# Nanobody design against a *Corynebacterium otitidis* cold shock protein

Target, a cold shock protein of the CspA family: MPRGKVKWYDADKGFGFASNPGFEDVYIGKQVLPEGVDELFPGQRVEFDFASGRRGPQALRLAVLDKPRTPHHKHSPEELNSMIEDVVRLLEGGVQSQLRNGRFPGRKEGEQVAEILRAIAAELDR

Starting nanobody (VHH), numbered sequentially along the chain: QVQLAESGGGLVQAGGSLRLSCAASGRTSSLYAMGWFRQAPGKERDFVAGIDVDDGSTYYADSVKGRFTITRDNYKNTLYLQMDSLKPEDTAVYYCKGYVYDDETGSFSSVWGQGTLVTVSS

In silico complex, binder last:
Amino acid sequence: MPRGKVKWYDADKGFGFASNPGFEDVYIGKQVLPEGVDELFPGQRVEFDFASGRRGPQALRLAVLDKPRTPHHKHSPEELNSMIEDVVRLLEGGVQSQLRNGRFPGRKEGEQVAEILRAIAAELDR
Amino acid sequence: QVQLAESGGGLVQAGGSLRLSCAASGRTSSLYAMGWFRQAPGKERDFVAGIDVDDGSTYYADSVKGRFTITRDNYKNTLYLQMDSLKPEDTAVYYCKGYVYDDETGSFSSVWGQGTLVTVSS
């Protein structure tokens, strides 16, 4: 079965195209998407059968070859723990001491801490 | 559940530049790709640019290659579209799209932001 990559797919229009190396692009209609596949991203690897249609080759069947194996963490457990250790030091050593003295941290310090906190939250919230 | 919020739209003169942002929140670990689409008045919504979250590969519509750059901030879960050398035909509502994989069901789906208007005057 031929293999190619999704060039584009528009779920609202219900169609798109996949490349077929060395040959014409292949039309992908909504009806050929496998169960559970409501959307395709440009660059996804696909395998298909096709037949000649009025406007060129049309897919008869389609399978997505590469599936995200897991929701990917951007950081290893060790890296995430290190980030947590860093933010705890920044909070205890800088931010909290300033707040106890009636002051807010400066913009640069606040932005640095907030950025780390958001990254930690994103890794923990799946 | 993933939520997307675009910002950065506005009025700009032809030849100018603008940077759009799209903040992702919720179960952002389910996003495996993100992209920008646009819808000009009276036209259908068209692909502009996309990025694979895992390997960083980028994809562009021919009409914007060399002028637009898609990037993503790993820490902020924020997608950007840098738009340079803007033309009146770039006038559209720009939408952020998130591509979602649900590893429990094996399903592929998507979510959209609400859109941000970009107007390019001549």
């Amino acid at each position: 079965m031929p293999r190619g990559k999704v060039k584009w797919y528009d779920a609202d229009k219900g169609f798109g195209f996949a490349s077929n190396p060395g040959f014409e692009d292949v039309y992908i209609g909504k009806q050929v998407l496998p169960e559970g596949v409501d959307e395709l991203f440009p660059g996804q690897r696909v395998e298909f059968d096709f037949a000649s249609g009025r406007r060129g080759p049309q897919a008869l069947r389609l399978a997505v070859l590469d599936k995200p194996r897991t929701p990917h963490h951007k950081h290893s457990p060790e890296e995430l723990n290190s980030m947590i250790e860093d933010v705890v030091r920044l909070l205890e050593g800088g931010v909290q001491s300033q707040l106890r003295n009636g002051r807010f941290p400066g913009r640069k310090e606040g932005e640095q801490v907030a950025e780390i906190l958001r990254a930690i939250a994103a890794e923990l919230d799946r | 559940q993933v939520q997307l919020a675009e910002s950065g739209g506005g009025l700009v003169q032809a030849g100018g530049s603008l940077r759009l942002s799209c903040a992702a929140s919720g179960r952002t670990s389910s996003l495996y790709a993100m992209g920008w689409f646009r819808q000009a008045p009276g036209k259908e919504r068209d692909f502009v640019a996309g990025i694979d979250v895992d390997d960083g590969s980028t994809y562009y519509a021919d009409s914007v290659k060399g002028r637009f750059t898609i990037t993503r901030d790993n820490y902020k879960n924020t997608l950007y579209l840098q738009m340079d050398s803007l033309k009146p035909e770039d006038t559209a509502v720009y939408y952020c799209k998130g591509y979602v994989y649900d590893d429990e069901t094996g399903s592929f789906s998507s979510v959209w932001g609400q859109g941000t208007l970009v107007t390019v005057s001549s």

All structures and binding outcomes here are computed predictions, with no experimental measurements behind them.

## 1. F108->D

The starting design is the first baseline. Its F108, in CDR3, packs against target V37 and P68, and its backbone hydrogen-bonds to the backbone of target G36, D38 and E39.

The predicted consequence of F108->D for complex formation is a loss, so F108 stays. The variant has no reliable pose from which to read contacts. Aspartate probably suits the site poorly because it removes a nonpolar ring and brings negative charge toward the target's acidic D38 and E39.

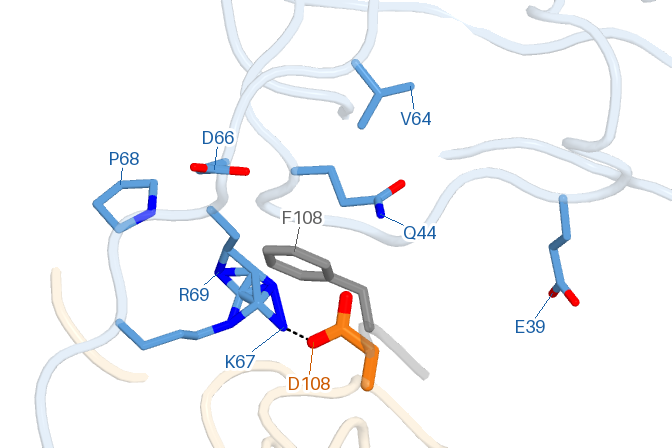
Close-up of F108->D near target E39, D66, K67 and P68, with the old side chain in gray, the new one in orange and target residues in blue. Each close-up shows one of several predicted models, with close polar atoms joined by dashes; the text counts only contacts that most of the models share.

## 2. S29->F/Y101->E

Binder S29, in CDR1, only grazes target H72 and R126. Binder Y101, in CDR3, rests against target P68.

Set against the baseline, the variant is predicted to bind worse, and neither swap is kept. It cannot be placed on the target with confidence. Losing an aromatic ring against proline could be costly, as could extra bulk at position 29, but this pair does not separate the two.

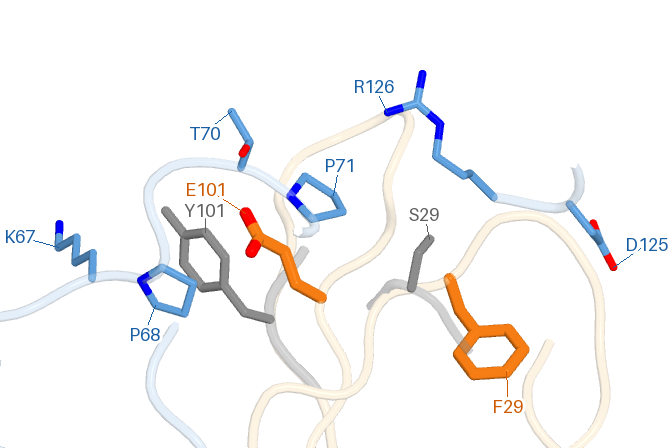
S29->F/Y101->E laid onto the baseline pose, with target P68, T70, P71, D125 and R126.

## 3. G50->D

Binder G50, in CDR2, makes only marginal contact with target F41.

The computed outcome of G50->D is strongly negative for binding, and glycine stays. No dependable pose emerges. Glycine may be useful here for the room it leaves: an aspartate could crowd neighboring residues and put a charge beside the nonpolar target F41 and P42, where it would be poorly solvated.

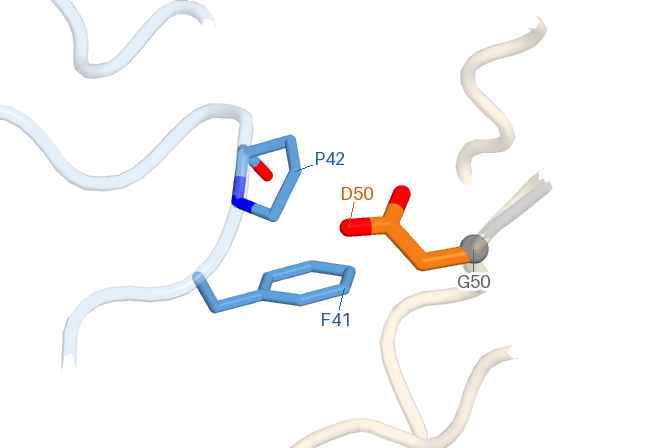
G50->D laid onto the baseline pose, with target F41 and P42.

## 4. D52->N

Binder D52, also in CDR2, just brushes target F41.

The takeaway for D52->N is that predicted binding improves, and the variant becomes the baseline. N52 hydrogen-bonds to the backbone of target P42 and packs against target G43. Elsewhere, binder A33 gains packing on target P42, and binder D55 forms a salt bridge with target K5.

Asparagine is nearly the same shape as aspartate, but its neutral amide can donate a hydrogen bond to a backbone carbonyl, which a charged carboxylate cannot. That likely helps CDR2 settle against this target loop.

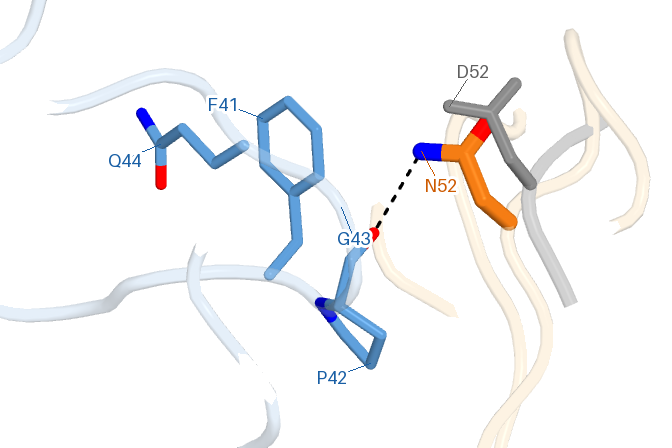
D52->N with target F41, P42, G43 and Q44.

## 5. I51->T

Binder I51, next along CDR2, has only a glancing contact with target P42.

Modelled in complex with the target, the I51->T variant is seemingly a stronger binder, so the baseline now carries both T51 and N52. Threonine touches target P42 as lightly as isoleucine does. The differences lie elsewhere: binder L31 gains a backbone hydrogen bond to target R69, while binder F108 loses its packing on target P68. Local contacts do not explain the gain, which may come from a small shift in how the loops sit.

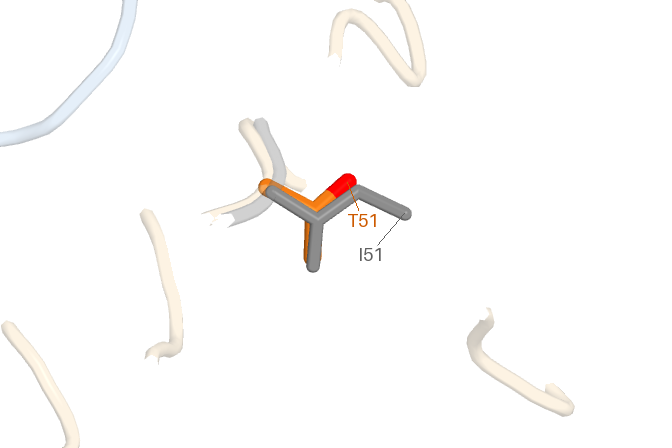
I51->T, with no target residue close enough to be drawn.

## 6. Y32->R

Binder Y32, in CDR1, packs against target F41 and R69 and hydrogen-bonds to the backbone of R69.

In predicted binding, the Y32->R variant underperforms the baseline, and tyrosine stays. Arginine gives up those contacts and lies against target P71. Binder L31 loses its backbone hydrogen bond to target R69, and binder N52 no longer packs on target G43. The tyrosine seems to brace CDR1 between two target loops, a job for which a flexible cation near another arginine is poorly suited.

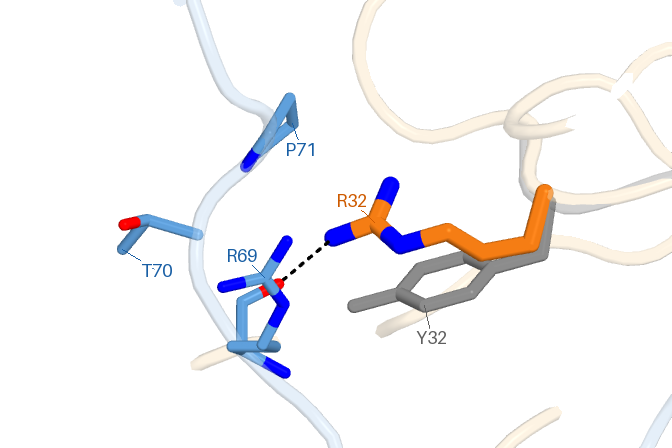
Y32->R with target R69, T70 and P71, the old binder laid onto the new pose.

## 7. Y99->R

Binder Y99, in CDR3, lies across target E39, L40, F41 and P42.

For complex formation, the predicted consequence of Y99->R is a large loss, and the swap is dropped. The variant finds no convincing pose. Although arginine could in principle pair with target E39, the rest of this patch is nonpolar and probably needs the broad, flat surface of a ring.

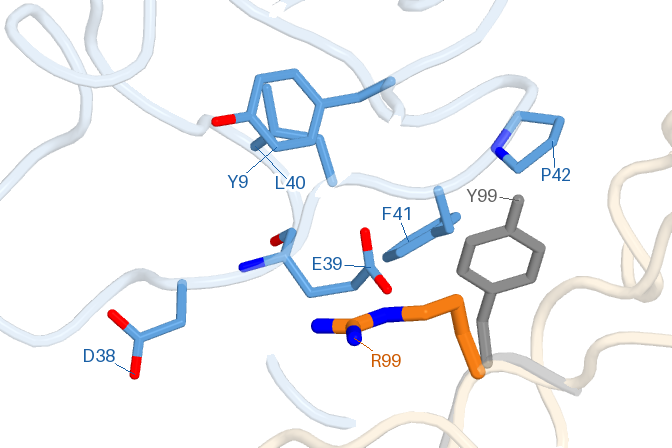
Y99->R laid onto the baseline pose, with target E39, L40, F41 and P42.

## 8. Y59->F

Binder Y59, at the end of CDR2, packs against target K7, P42 and G43.

Compared with the baseline, the variant's predicted binding is judged about equivalent, and the baseline keeps Y59. Phenylalanine packs against the same target residues. The two side chains differ only by a hydroxyl, so the ring appears to do the work here.

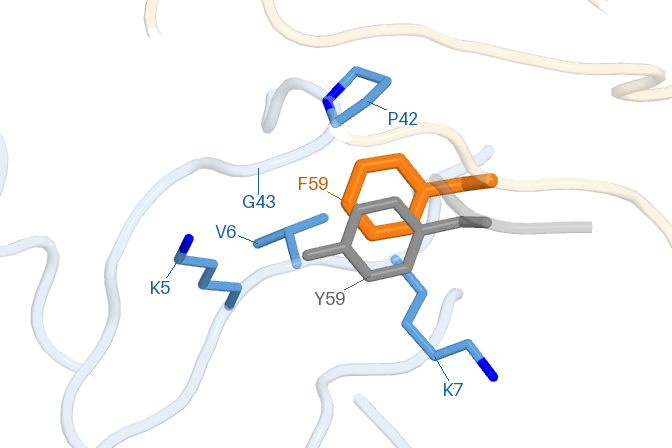
Y59->F with target K5, V6, K7, P42 and G43.

## 9. N52->D

Binder N52 hydrogen-bonds to the backbone of target P42 and packs against target G43. This swap restores the starting residue, now beside binder T51.

The computed outcome of N52->D is strongly negative for binding, so N52 remains. No trustworthy pose is found. The result agrees with variant 4 from the opposite direction and supports the inference that this spot wants a neutral hydrogen-bond donor facing the target backbone.

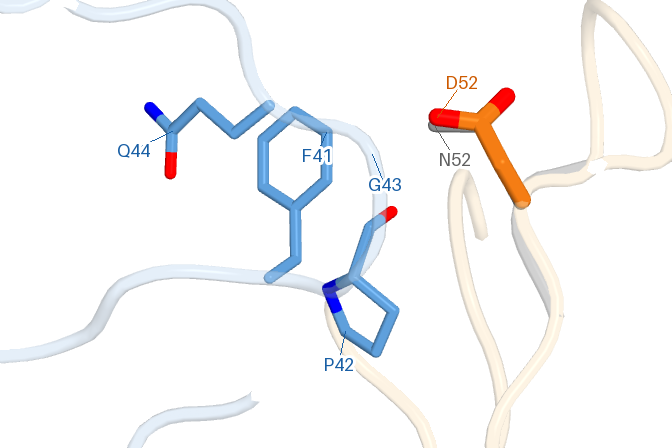
N52->D laid onto the baseline pose, with target F41, P42, G43 and Q44.

## 10. T51->I/F108->W

Binder T51 only skims target P42, and its swap restores the starting isoleucine. Binder F108 packs against target F41 in the current baseline.

The takeaway for T51->I/F108->W is better predicted binding, and both swaps enter the baseline. I51 remains marginal to the interface. W108 keeps the packing on target F41 and extends it to D66, K67 and P68, while binder S110 gains packing on target E39.

The larger indole plausibly spans the two target loops better than a phenyl ring can. This design differs from variant 4 only by W108, and it beats variant 5, which itself beats variant 4. That points to the tryptophan as beneficial, though it does not show whether the return to I51 helps.

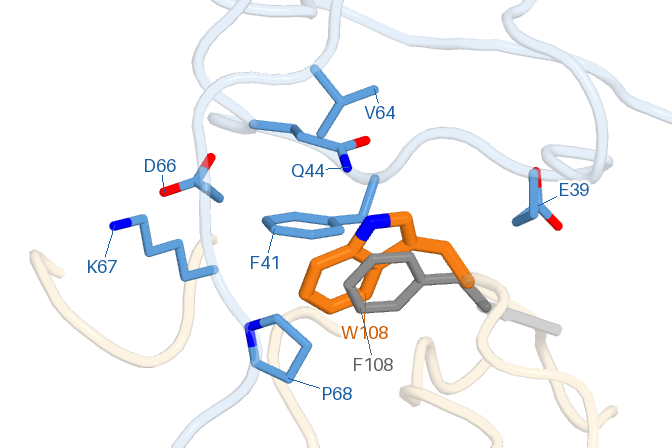
F108->W with target E39, F41, D66, K67 and P68.

## 11. S57->N

Binder S57, in CDR2, has no consistent contact with the target.

In the modelled complex, the S57->N variant is seemingly no different as a binder, and serine stays. Asparagine just reaches target K5. Over in CDR1, binder S29 gains hydrogen bonds to target D125, including its backbone, without a predicted benefit. Position 57 probably sits too far out for a modest polar swap to matter.

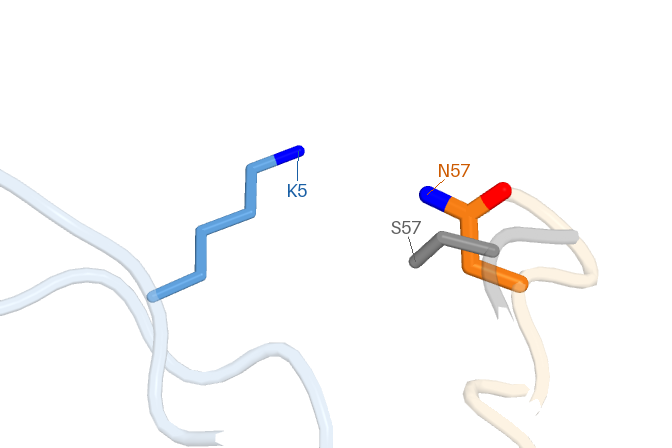
S57->N with target K5.

## 12. Y32->R/S107->K

Binder Y32 still packs against target F41 and R69 and hydrogen-bonds to the R69 backbone. Binder S107, in CDR3, lightly touches target G36.

This variant's predicted binding falls far short of the baseline, and both swaps are discarded. R32 only grazes target R69, T70 and P71, and K107 makes no lasting contact. Binder S29 and L31 lose their backbone hydrogen bonds to target R69, and binder A33 comes off target P42. The loosening of CDR1 resembles variant 6 and makes R32 a likely cause, but the lysine's share cannot be separated here.

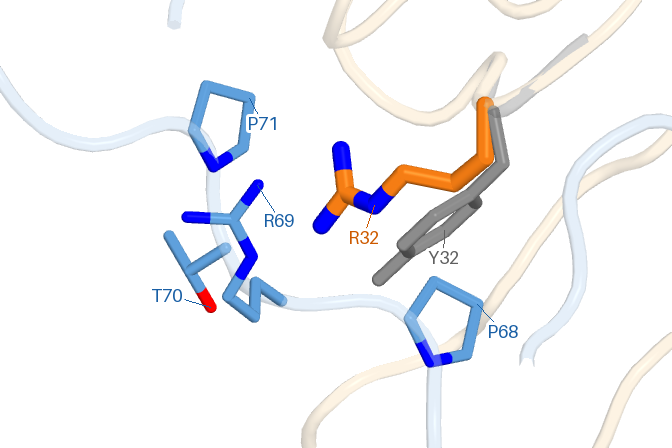
Y32->R with target P68, R69, T70 and P71, the old binder laid onto the new pose.

## 13. Y32->R

Here the CDR1 swap is made alone on the current baseline, replacing the tyrosine that contacts target F41 and R69.

The predicted consequence for complex formation is a large loss, and Y32 is retained. This time arginine does pack against target F41 and R69, but it lacks the tyrosine's hydrogen bond and places its positive charge close to that of R69. Binder S29, L31 and A33 lose the same contacts as in variant 12.

R32 is therefore enough to cause a large predicted drop without K107. Its position differs among the models, so repulsion may be only part of the reason. The common thread is weaker hydrogen bonding between CDR1 and target R69.

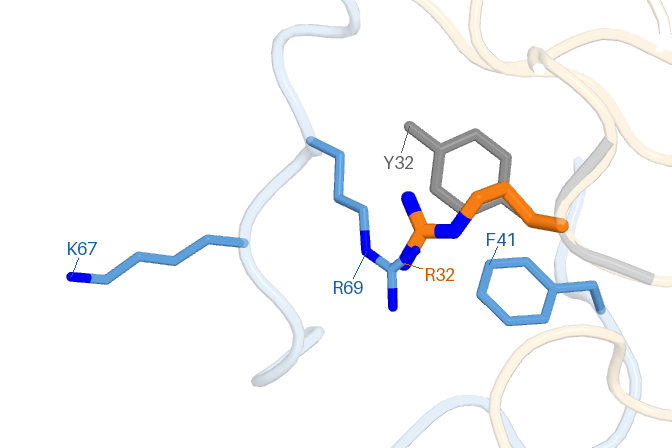
Y32->R with target F41, K67 and R69, the old binder laid onto the new pose.

## 14. Y59->F/Y101->E

Binder Y59 sits against target K7, P42 and G43, and binder Y101 against target P68.

Measured only by prediction against the baseline, the variant's binding is judged worse, so both tyrosines stay. F59 preserves the packing at its site, whereas E101 makes only faint contact with target P68 and R69. Since Y59->F makes little difference on an earlier baseline, the lost ring at position 101 is the likelier cause.

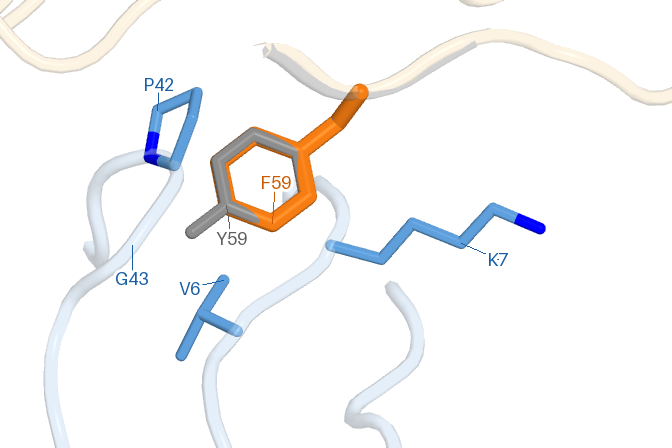
Y59->F with target V6, K7, P42 and G43, the old binder laid onto the new pose.

## 15. D103->N

Binder D103, in CDR3, touches target P71 in the starting design but has no stable target contact in the current baseline.

The computed outcome of D103->N is essentially flat for binding, and D103 stays. Asparagine does not engage the target either. The same chemical change matters at position 52, presumably because that side chain has a backbone partner within reach and this one does not.

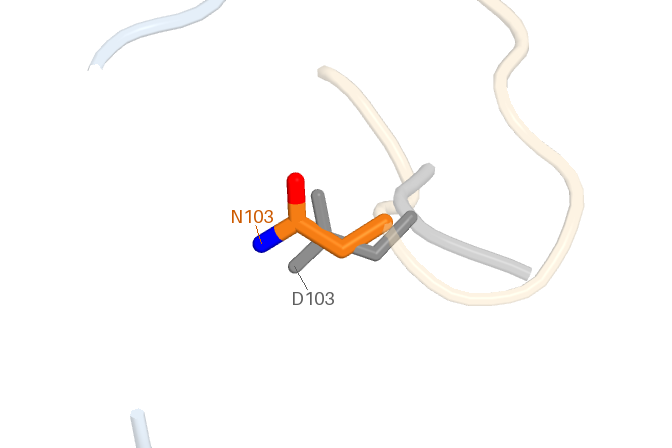
D103->N, with no target residue close enough to be drawn.

## 16. Y59->F

This swap is now made alone on the baseline carrying W108, where binder Y59 packs against target K7, P42 and G43.

The takeaway for Y59->F is that predicted binding holds steady, and the baseline is unchanged. F59 again reproduces the tyrosine's packing. The hydroxyl looks dispensable in both backgrounds, which shifts suspicion for variant 14 further toward E101.

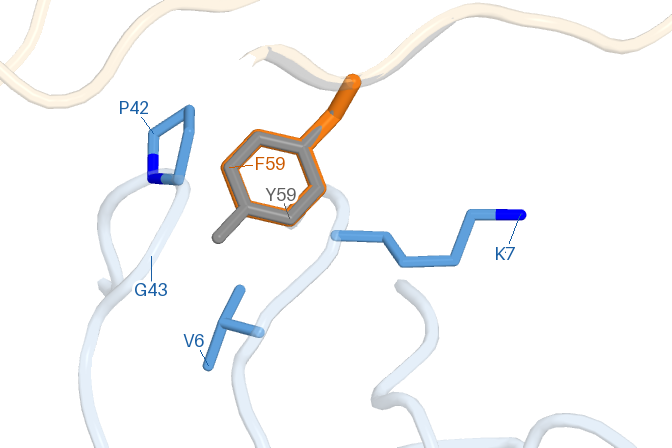
Y59->F with target V6, K7, P42 and G43, the old binder laid onto the new pose.

## 17. Y101->E

Binder Y101, whose ring packs against target P68, is now swapped on its own.

Modelled with the target, the Y101->E variant is seemingly a weaker binder, so Y101 stays. Glutamate leaves P68 for target T70, packing against it and forming hydrogen bonds that include one to its backbone. Binder E104 also gains a backbone hydrogen bond to target H72.

Exposed hydrogen bonds compete with water, and these apparently fail to make up for the ring on proline. All the variants carrying E101 have poorer predicted binding, consistent with that reading.

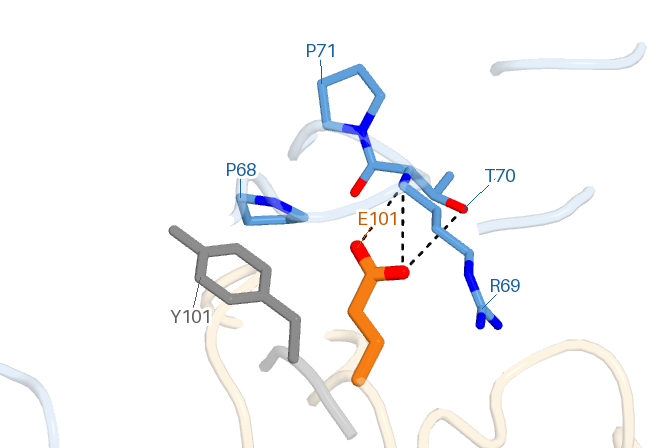
Y101->E with target P68, R69, T70 and P71.

## 18. Y99->I

Binder Y99 covers the target stretch of E39, L40, F41 and P42.

In predicted binding, the Y99->I variant underperforms the baseline by a wide margin and is not kept. It yields no credible pose. Isoleucine is nonpolar, but it is shorter and branched near the backbone. Together with Y99->R, this suggests that the site depends on tyrosine's reach and flat shape, and that hydrophobicity alone is insufficient.

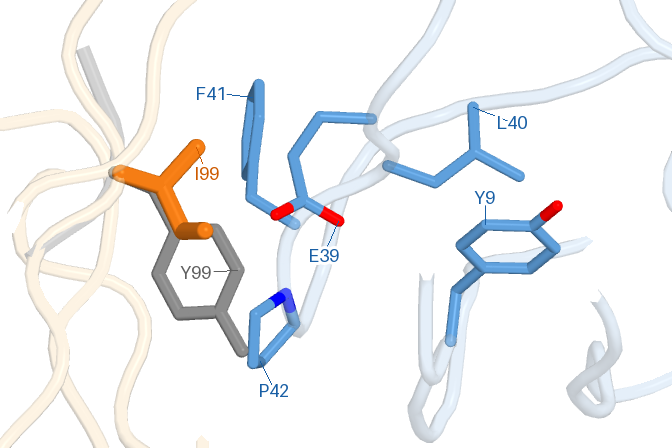
Y99->I laid onto the baseline pose, with target Y9, E39, L40, F41 and P42.

## The best design

The best design overall is variant 10: QVQLAESGGGLVQAGGSLRLSCAASGRTSSLYAMGWFRQAPGKERDFVAGINVDDGSTYYADSVKGRFTITRDNYKNTLYLQMDSLKPEDTAVYYCKGYVYDDETGSWSSVWGQGTLVTVSS

It differs from the start by D52->N/F108->W, with position 51 back at isoleucine. It is predicted to bind far better than the starting design, and its modelled interface is moderately confident.

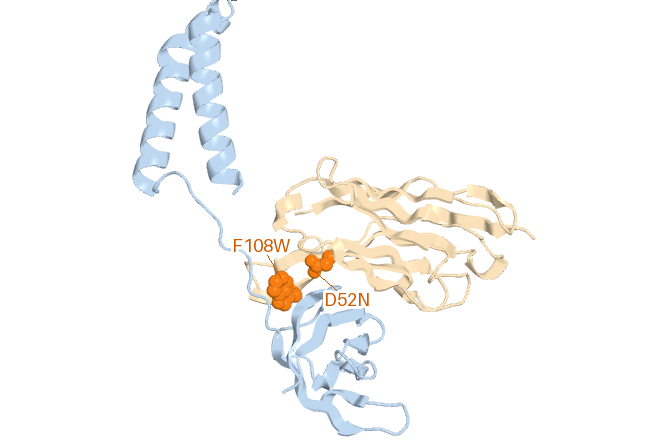
The whole final complex, with the target in pale blue, the binder in pale orange and side chains that differ from the start as orange spheres.

## What this target wants from a binder

The predictions favor aromatic coverage of two target loops, E39 to G43 and D66 to R69. Binder Y99 covers the first, Y101 rests on target P68, and Y32 and W108 each link target F41 to the second loop. Tyrosine is preferred over every replacement tried at 32, 99 and 101, and tryptophan is the favored ring at 108. Binder position 59 accepts either tyrosine or phenylalanine.

In CDR2, the predictions favor a neutral donor, N52, against the backbone of target P42, and glycine over aspartate at 50. Modest polar swaps at binder 57 and 103 change little, and the effect of position 51 appears indirect.

Charge complements the target around this core. In the model, binder E44 and D46 pair with target K13, binder D55 with target K5, binder D54 with target R69, and binder K97 with target E39. None of these binder residues is swapped, so their individual value is unknown.

The swaps to avoid, by these predictions, are acidic residues at binder 50, 52, 101 and 108, arginine at 32 or 99, and isoleucine at 99. Keeping the rings in place and CDR1 hydrogen-bonded to target R69 appears to count for more than adding polar contacts at the rim.